Engineer: This site on uridine kinase from Chlamydiota combines oily side chains, a strand edge with backbone groups to satisfy, and charges around the rim. How does a small protein cover the oily part without stranding the polar groups?
The target is: MNENPSFVIGISGISGAGKSTLTKRLAKTLNATALFWDDFDEISQGPEDYVHWFETSHNYDDWIYDDLAATLKVLKRGQTIVCPATKKELIPTPYILFDAPLGYCHHATGQHIDFLICLDTPPDIALARRLLRDYRSQDNLQRVLNELERSKGFKISL
The starting minibinder is: MELRARAENPKTGRVYLMYLDPEDRVFYFYDSDGDLVLEYKLRDPDFDPDFDEALILFLAKNA

Predicted structure:
């Protein structure tokens, strides 16, 4: 059993802004286990109506990612765990990189982040990418999002 | 200067601002008191490899 607790470095920012790429590169260089929020999407819950959620509560704790939170907790205590999302064995390395799009705003997972790096991505780009996840893509929507990408100089991806 | 990232240590309450100056070709990282905590001269025409290295040096000292 690892007697030294792992140090969790969170990386927040929008999907496609370089967040997961940076997480992977830092994990490789630091020889560190990496966790990715999006890997837990299929075993987690979010608001059913994202537009309604955004217009009303706008509470990031409405995302229920309890398996991710538990995985972080176990690793941070120095214990190996089989990731419930990926089924891969995760080792509690001295640093753990966490691709954490909601950062500290999601308290159940954010409480485990010891140090947060937030990539400086405009909030309207981040919102556009989140809305894409919750609606069926159509050619018209993709064209509008491509225009936004060009005007802001960022990528919006599903 | 262009702000590329922010960092936060909730246990100390310290916040860091990570700038790129493309004319000087330097990364300047400042703490919340305005003190320079890292100055990293770019070596690569592509900023990403130097940003990764600057981050690793910064984390070793400040995380």

Analyst: All structures and binding outcomes here are computed, not measured. Initially, the binder's first strand pairs with the target's Leu116, Cys118 and Asp120, while its helix lies across the target's Leu22, Leu26, Ile9 and Phe115. Each design is compared with the reference, the best one so far.

Engineer: What happens with Glu8 to Ser in the first strand and Lys11 to Val in the following loop?

Analyst: The pair is predicted to be neutral. Ser8 keeps the backbone hydrogen bond to the target's Leu116 but no longer reaches its Tyr104. The binder's loop also leaves the target's Asp114, apparently at little net cost.

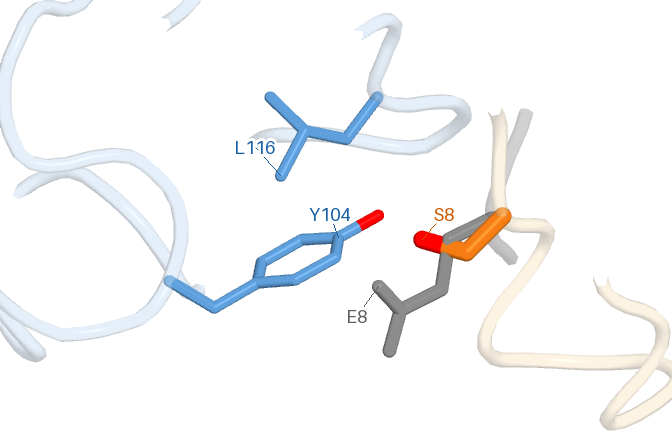
Glu8 to Ser beside Tyr104 and Leu116, with the old side chain gray, the new one orange and target residues blue. Here and below, any dashes link polar atoms that lie close in one sampled model; the text counts only contacts that most of the models share.

Engineer: And Glu8 to Asp with Lys11 to His?

Analyst: Predicted affinity is about the same. The shorter Asp8 loses the target's Tyr104, while His11 hydrogen-bonds to the target's Asp114, which lysine only grazes. Loss and gain may cancel, or both may be minor.

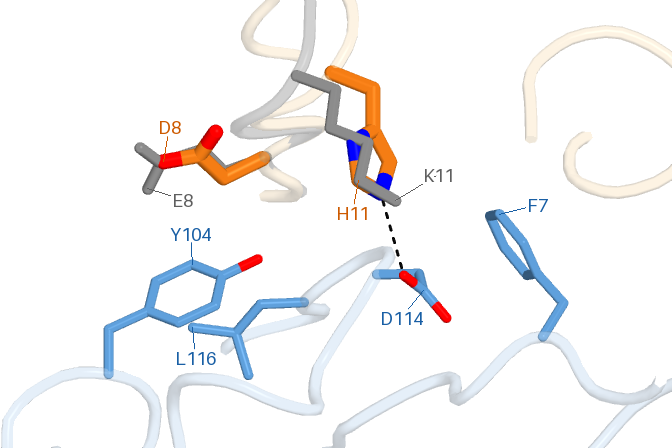
Glu8 to Asp and Lys11 to His, with the target's Phe7, Tyr104, Asp114 and Leu116.

Engineer: What about Lys11 to Leu alone?

Analyst: That design is predicted to bind far worse, and has no reliable placement on the target. Losing lysine's faint contact with the target's Asp114 doesn't explain it, since the valine design loses that too.

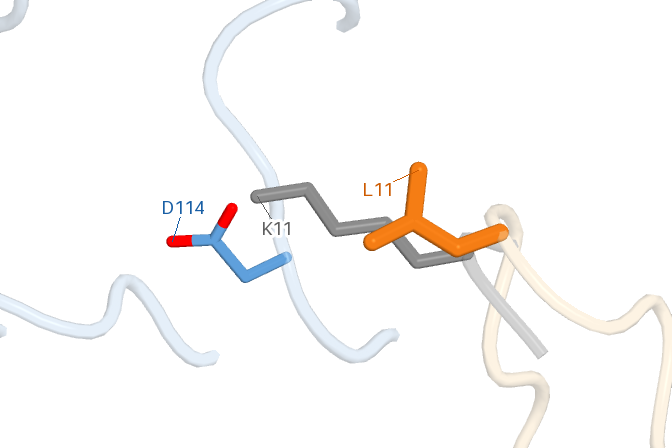
Lys11 to Leu near the target's Asp114.

Engineer: In the helix, how do Ile56 to Val and Phe58 to Val fare?

Analyst: They rank far lower, with no trustworthy binding arrangement. In the reference, Ile56 rests against the target's Leu26 and Thr29, and Phe58 against its Phe115. Shrinking both probably leaves this hydrophobic surface underfilled, though their effects can't be separated.

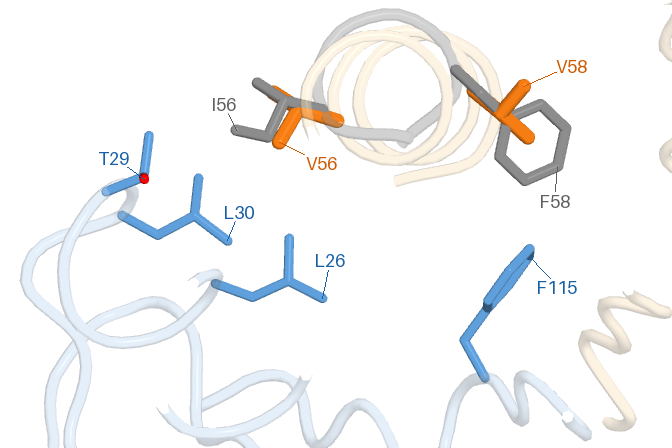
Ile56 to Val and Phe58 to Val, overlaid on the reference pose, with the target's Leu26, Thr29, Leu30 and Phe115.

Engineer: What does Glu8 to Ile do?

Analyst: It is predicted to bind better and becomes the reference. Like glutamate, Ile8 meets the target's Tyr104 and pairs with its Leu116, and the binder's Arg6 adds a backbone hydrogen bond to the target's Asp120. Isoleucine favors strands and offers the aromatic ring a nonpolar partner, which plausibly explains the gain.

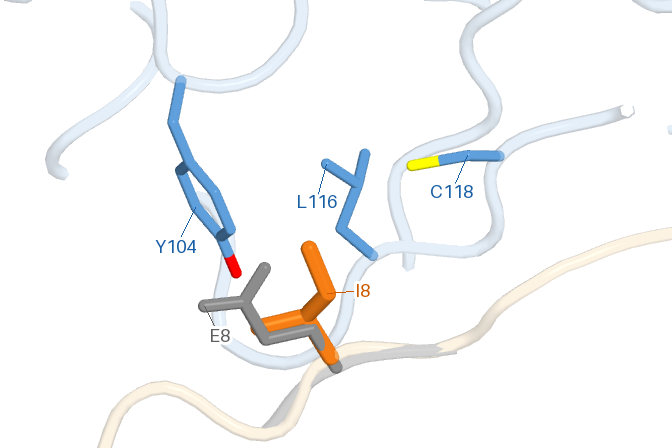
Glu8 to Ile, with the target's Tyr104, Leu116 and Cys118.

Engineer: How about Leu59 to Ile and Asn62 to Glu, late in the helix?

Analyst: Predicted affinity is higher, so both swaps enter the reference. Leu59 touches the target's Ile9 and Phe115; Ile59 keeps Ile9 and trades Phe115 for Tyr95 and Ile117. Position 62 skims the target's Phe115 either way, and the binder's Phe51 gains the target's Leu119. The differently branched side chain may fit better, but neither swap is isolated.

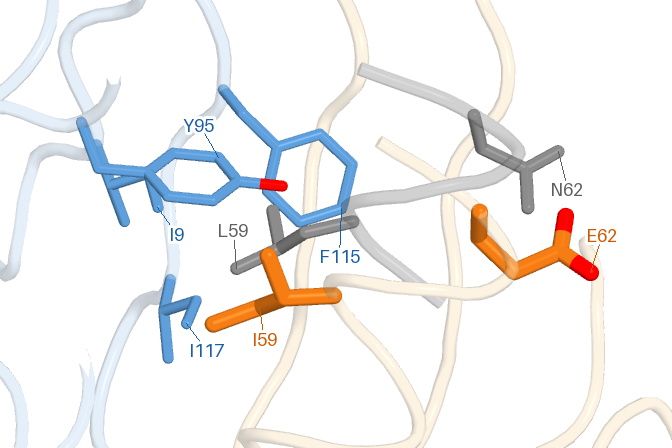
Leu59 to Ile and Asn62 to Glu, with the target's Ile9, Tyr95, Phe115 and Ile117.

Engineer: And Phe58 to Tyr, which adds a hydroxyl?

Analyst: It is a far poorer predicted binder. Tyr58 loses the target's Phe115, as does the binder's Ala63, and Ile59 leaves the target's Ile117. The hydroxyl may be hard to accommodate in this nonpolar cluster, disturbing its neighbors too.

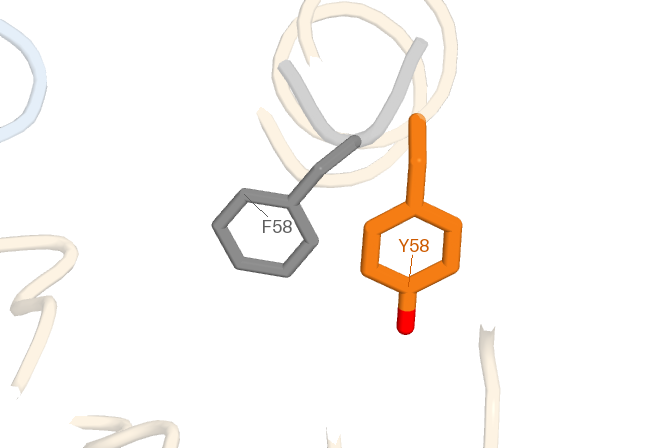
Phe58 to Tyr, with the earlier binder overlaid on the new pose.

Engineer: What comes of Lys11 to Arg with Ala63 to Ser, at the chain's end?

Analyst: The design ranks lower. Arg11 brushes the target's Asp114, where lysine now has no lasting contact. Ser63 keeps the target's Phe7 but exchanges its Phe115 for a hydrogen bond to its Tyr95. Burying a polar group can cost more than such a bond repays, though the cause here is uncertain.

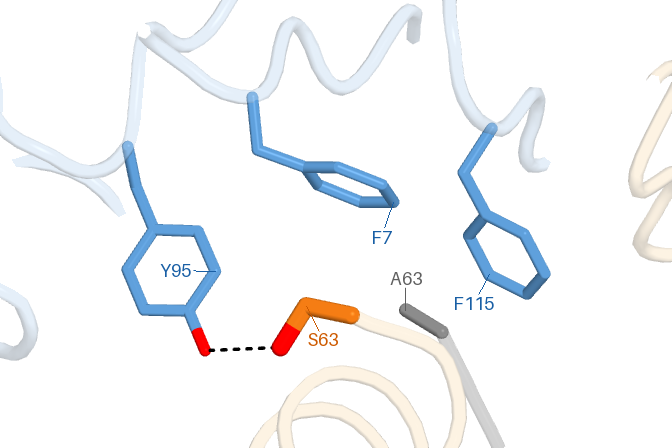
Ala63 to Ser, with the target's Phe7, Tyr95 and Phe115.

Engineer: And Pro10 to Leu in the loop, with Leu55 to Tyr in the helix?

Analyst: Together they are predicted to be strongly deleterious, leaving no dependable model of the complex. In the reference, Pro10 sits against the target's Tyr104 and Asp114, and Leu55 against its Leu22. Either larger replacement could crowd the interface.

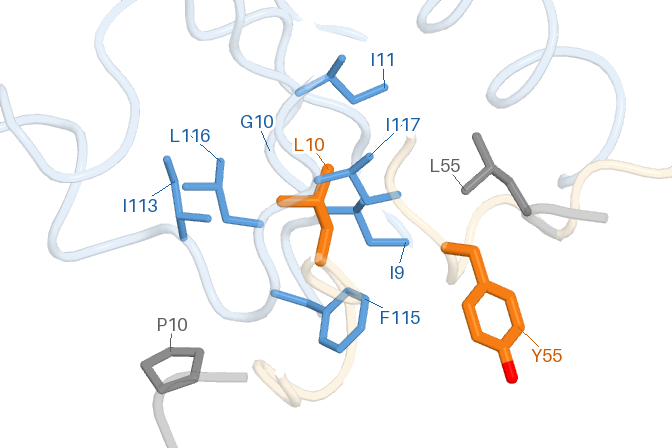
Pro10 to Leu and Leu55 to Tyr, overlaid on the reference pose, with target residues including Ile9, Phe115 and Ile117.

Engineer: What about Ile8 to Thr, Leu36 to Ala in a loop, and Phe51 to Leu in the helix?

Analyst: Predicted affinity is much lower. Thr8 keeps the target's Tyr104 and the backbone bond to its Leu116, but packs less against that leucine. Leu51 loses the target's Leu119. Position 36 stays clear of the target, though it could affect the binder's fold. Lost hydrophobic bulk is a plausible shared cause.

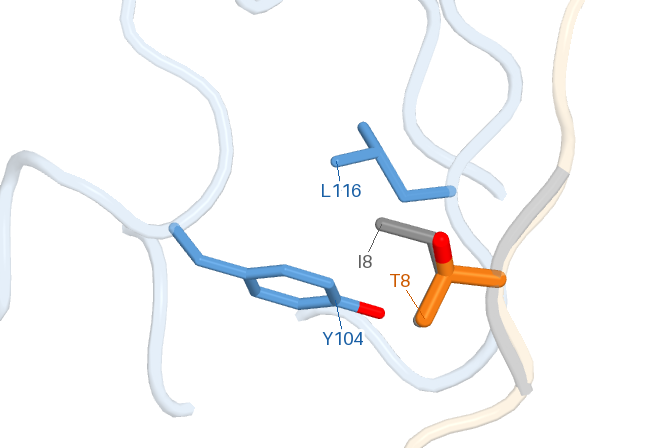
Ile8 to Thr, with the target's Tyr104 and Leu116.

Engineer: How do Ala7 to Ser in the strand and Asp48 to Ala in the helix compare?

Analyst: That design is predicted to bind worse. Ser7 leaves the target's Phe115, touches its Ile117 and hydrogen-bonds to its Leu116 backbone. Position 48 exchanges the target's Lys155 for a slight touch on its Arg25. A hydroxyl may suit the oily surroundings of position 7 poorly, but either swap could be responsible.

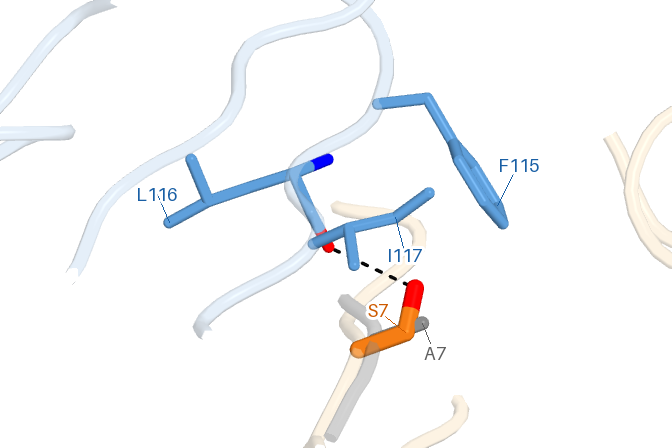
Ala7 to Ser, with the target's Phe115, Leu116 and Ile117.

Engineer: And Arg6 to Asn, with Phe47 to Met and Asp48 to Phe in the helix?

Analyst: It ranks about level. Asn6 loses the salt bridge to the target's Asp120 but stays paired with its Cys118. Met47 loses the target's Gly153, while Phe48 lies against its Arg25 instead of Lys155. The salt bridge seems dispensable in this combination.

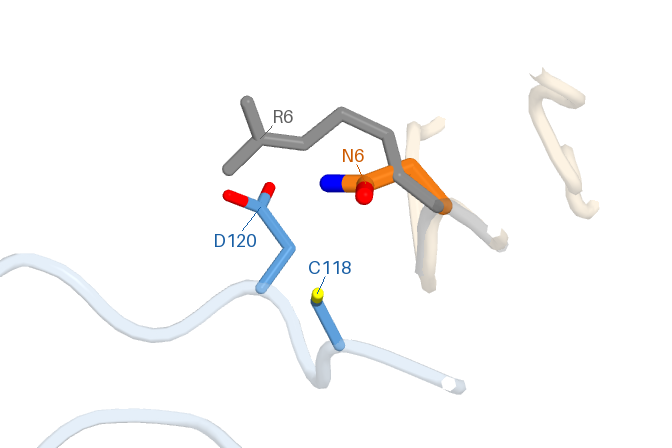
Arg6 to Asn, with the target's Cys118 and Asp120.

Engineer: What follows from Arg4 to Trp, early in the strand, with Asp48 to Glu?

Analyst: The predicted effect is neutral. Trp4 loses the target's Phe154 but retains the backbone bond to its Asp120, which needs no particular side chain. Glu48 only grazes the target's Arg25, and the binder's Phe51 loses the target's Leu119 without a net penalty.

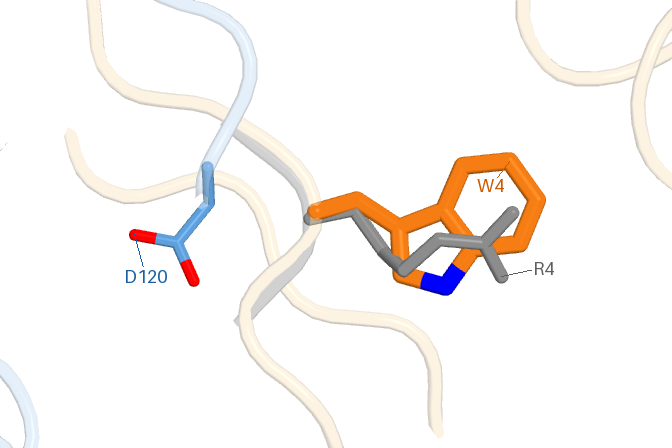
Arg4 to Trp near the target's Asp120, with the earlier binder overlaid on the new pose.

Engineer: And Asp48 to Asn alone?

Analyst: Predicted affinity is essentially unchanged. Asn48 contacts the target's Arg25 rather than Lys155, and the binder's Ala5 slips off the target's Leu119. A negative charge at position 48 appears unnecessary.

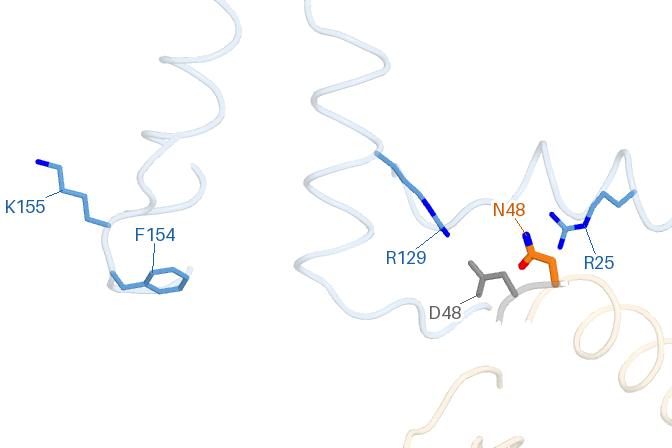
Asp48 to Asn, with the target's Arg25, Arg129, Phe154 and Lys155.

Engineer: What about Pro10 to Gly and Lys11 to Arg, with Ala60 to Arg in the helix?

Analyst: This is a better predicted binder and becomes the reference. Where proline merely touches, Gly10 makes backbone hydrogen bonds to the target's Tyr104 and Asp114. Arg11 reaches the target's Phe7, and Arg60 skims its Leu30 and Tyr95, although Ile59 and Ala63 shed some packing. Glycine's flexibility and backbone NH, which proline lacks, may let the loop settle closer, but the credit belongs to the combination.

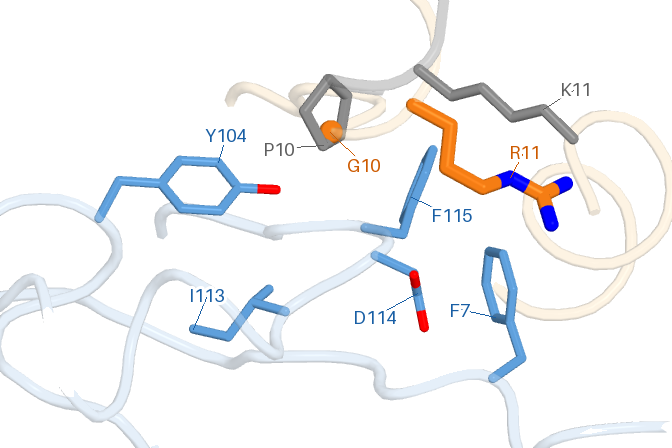
Pro10 to Gly and Lys11 to Arg, with the target's Phe7, Tyr104, Ile113, Asp114 and Phe115.

Engineer: And Leu3 to Tyr and Arg6 to Lys in the strand, with Asp52 to Trp in the helix?

Analyst: They rank far lower. Tyr3 still touches the target's Asp120, but Lys6 loses the salt bridge there. Trp52 gives up the salt bridge to the target's Arg25 and lies against its Leu22 and Leu26. The binder shifts, breaking Arg4's backbone bond to the target's Asp120. Since the Asn6 design tolerates losing its bridge, the bulky tryptophan is a suspect, though unproven.

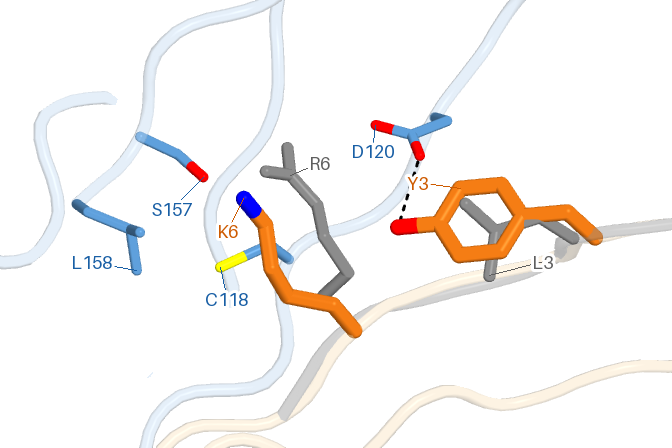
Arg6 to Lys and Leu3 to Tyr, with the target's Cys118, Asp120, Ser157 and Leu158.

Engineer: How about Arg4 to Leu, with Glu53 to Gln in the helix?

Analyst: The pair is predicted to be beneficial and joins the reference. Leu4 keeps the backbone bond to the target's Asp120, adds another to its Thr121 and nestles against its Pro123. Position 53 has no stable target contact either way. Extended strand pairing probably helps, with leucine perhaps fitting where tryptophan does not, though the swaps aren't separated.

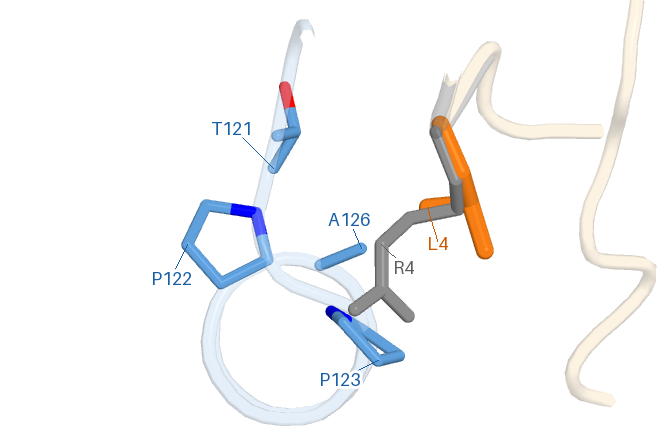
Arg4 to Leu, with the target's Thr121, Pro122, Pro123 and Ala126, and the earlier binder overlaid on the new pose.

Engineer: What happens with Glu23 to Arg in a loop, plus Ala63 to Ser?

Analyst: Predicted binding is much the same. Arg23 removes a negative charge near the target's Asp134, but the binder shifts and its Glu2 approaches the target's Asp124, perhaps trading one repulsion for another. Ser63 touches the target's Phe7 as alanine does, so serine there isn't always a liability.

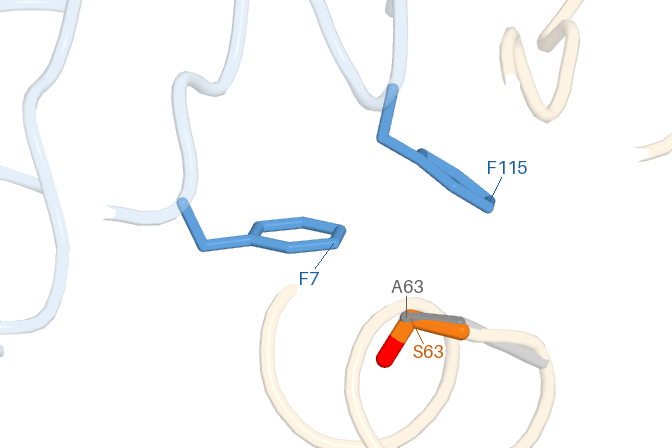
Ala63 to Ser, with the target's Phe7 and Phe115, and the earlier binder overlaid on the new pose.

Engineer: And Ile8 to Val with Arg60 to Val?

Analyst: They rank alongside the reference, which stays. Val8, also branched and nonpolar, preserves the contacts with the target's Tyr104 and Leu116. Val60 loses only a glancing touch on the target's Leu30.

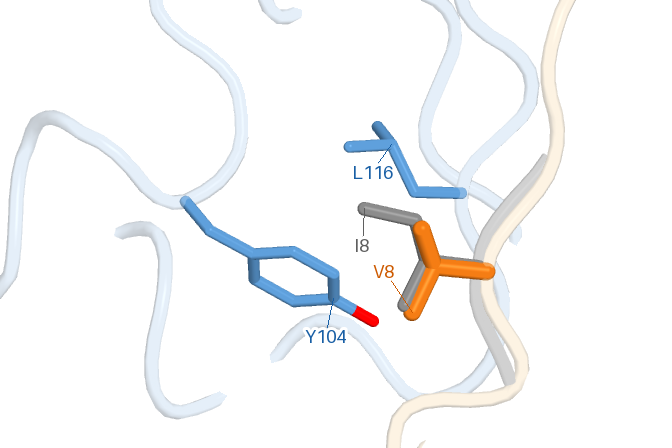
Ile8 to Val, with the target's Tyr104 and Leu116.

Engineer: Which design is best overall?

Analyst: The one carrying Leu4, Ile8, Gly10, Arg11, Gln53, Ile59, Arg60 and Glu62. It is predicted to bind far better than the start, with a confidently modelled interface.
Its sequence is: MELLARAINGRTGRVYLMYLDPEDRVFYFYDSDGDLVLEYKLRDPDFDPDFDQALILFIRKEA

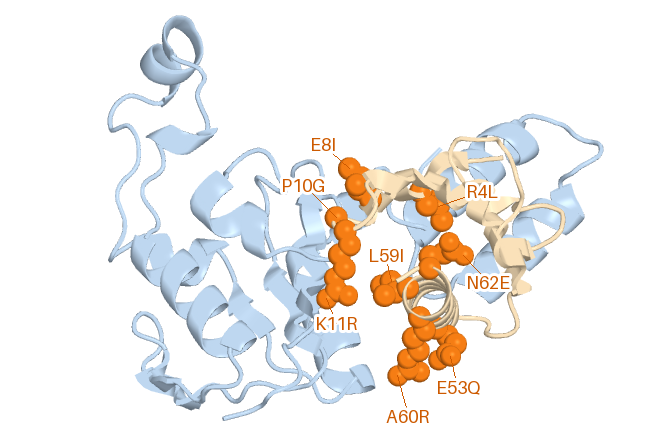
The final complex, with the target pale blue, the binder pale orange and side chains that differ from the start as orange spheres.

Engineer: So what does this target want from a binder?

Analyst: The predictions favor backbone pairing from binder positions 4, 6, 8 and 10 along the target's Asp114 to Thr121 edge. They favor branched, nonpolar isoleucine or valine at 8 and, within the combinations tried, leucine at 4 and glycine at 10 beside Arg11. The binder's helix supplies closely fitting hydrophobic residues: Phe51, Leu55, Ile56, Phe58 and Ile59 cover the target's Leu119, Leu22, Leu26, Phe115 and Ile117, with Asp52 facing its Arg25. Binder positions 48 and 60 look more tolerant.

The clearest swaps to avoid are Phe58 to Tyr and Lys11 to Leu. Combinations that shrink the helix's hydrophobic residues, put large aromatics at 52 or 55, or place serine at 7 are also disfavored, though individual blame is uncertain.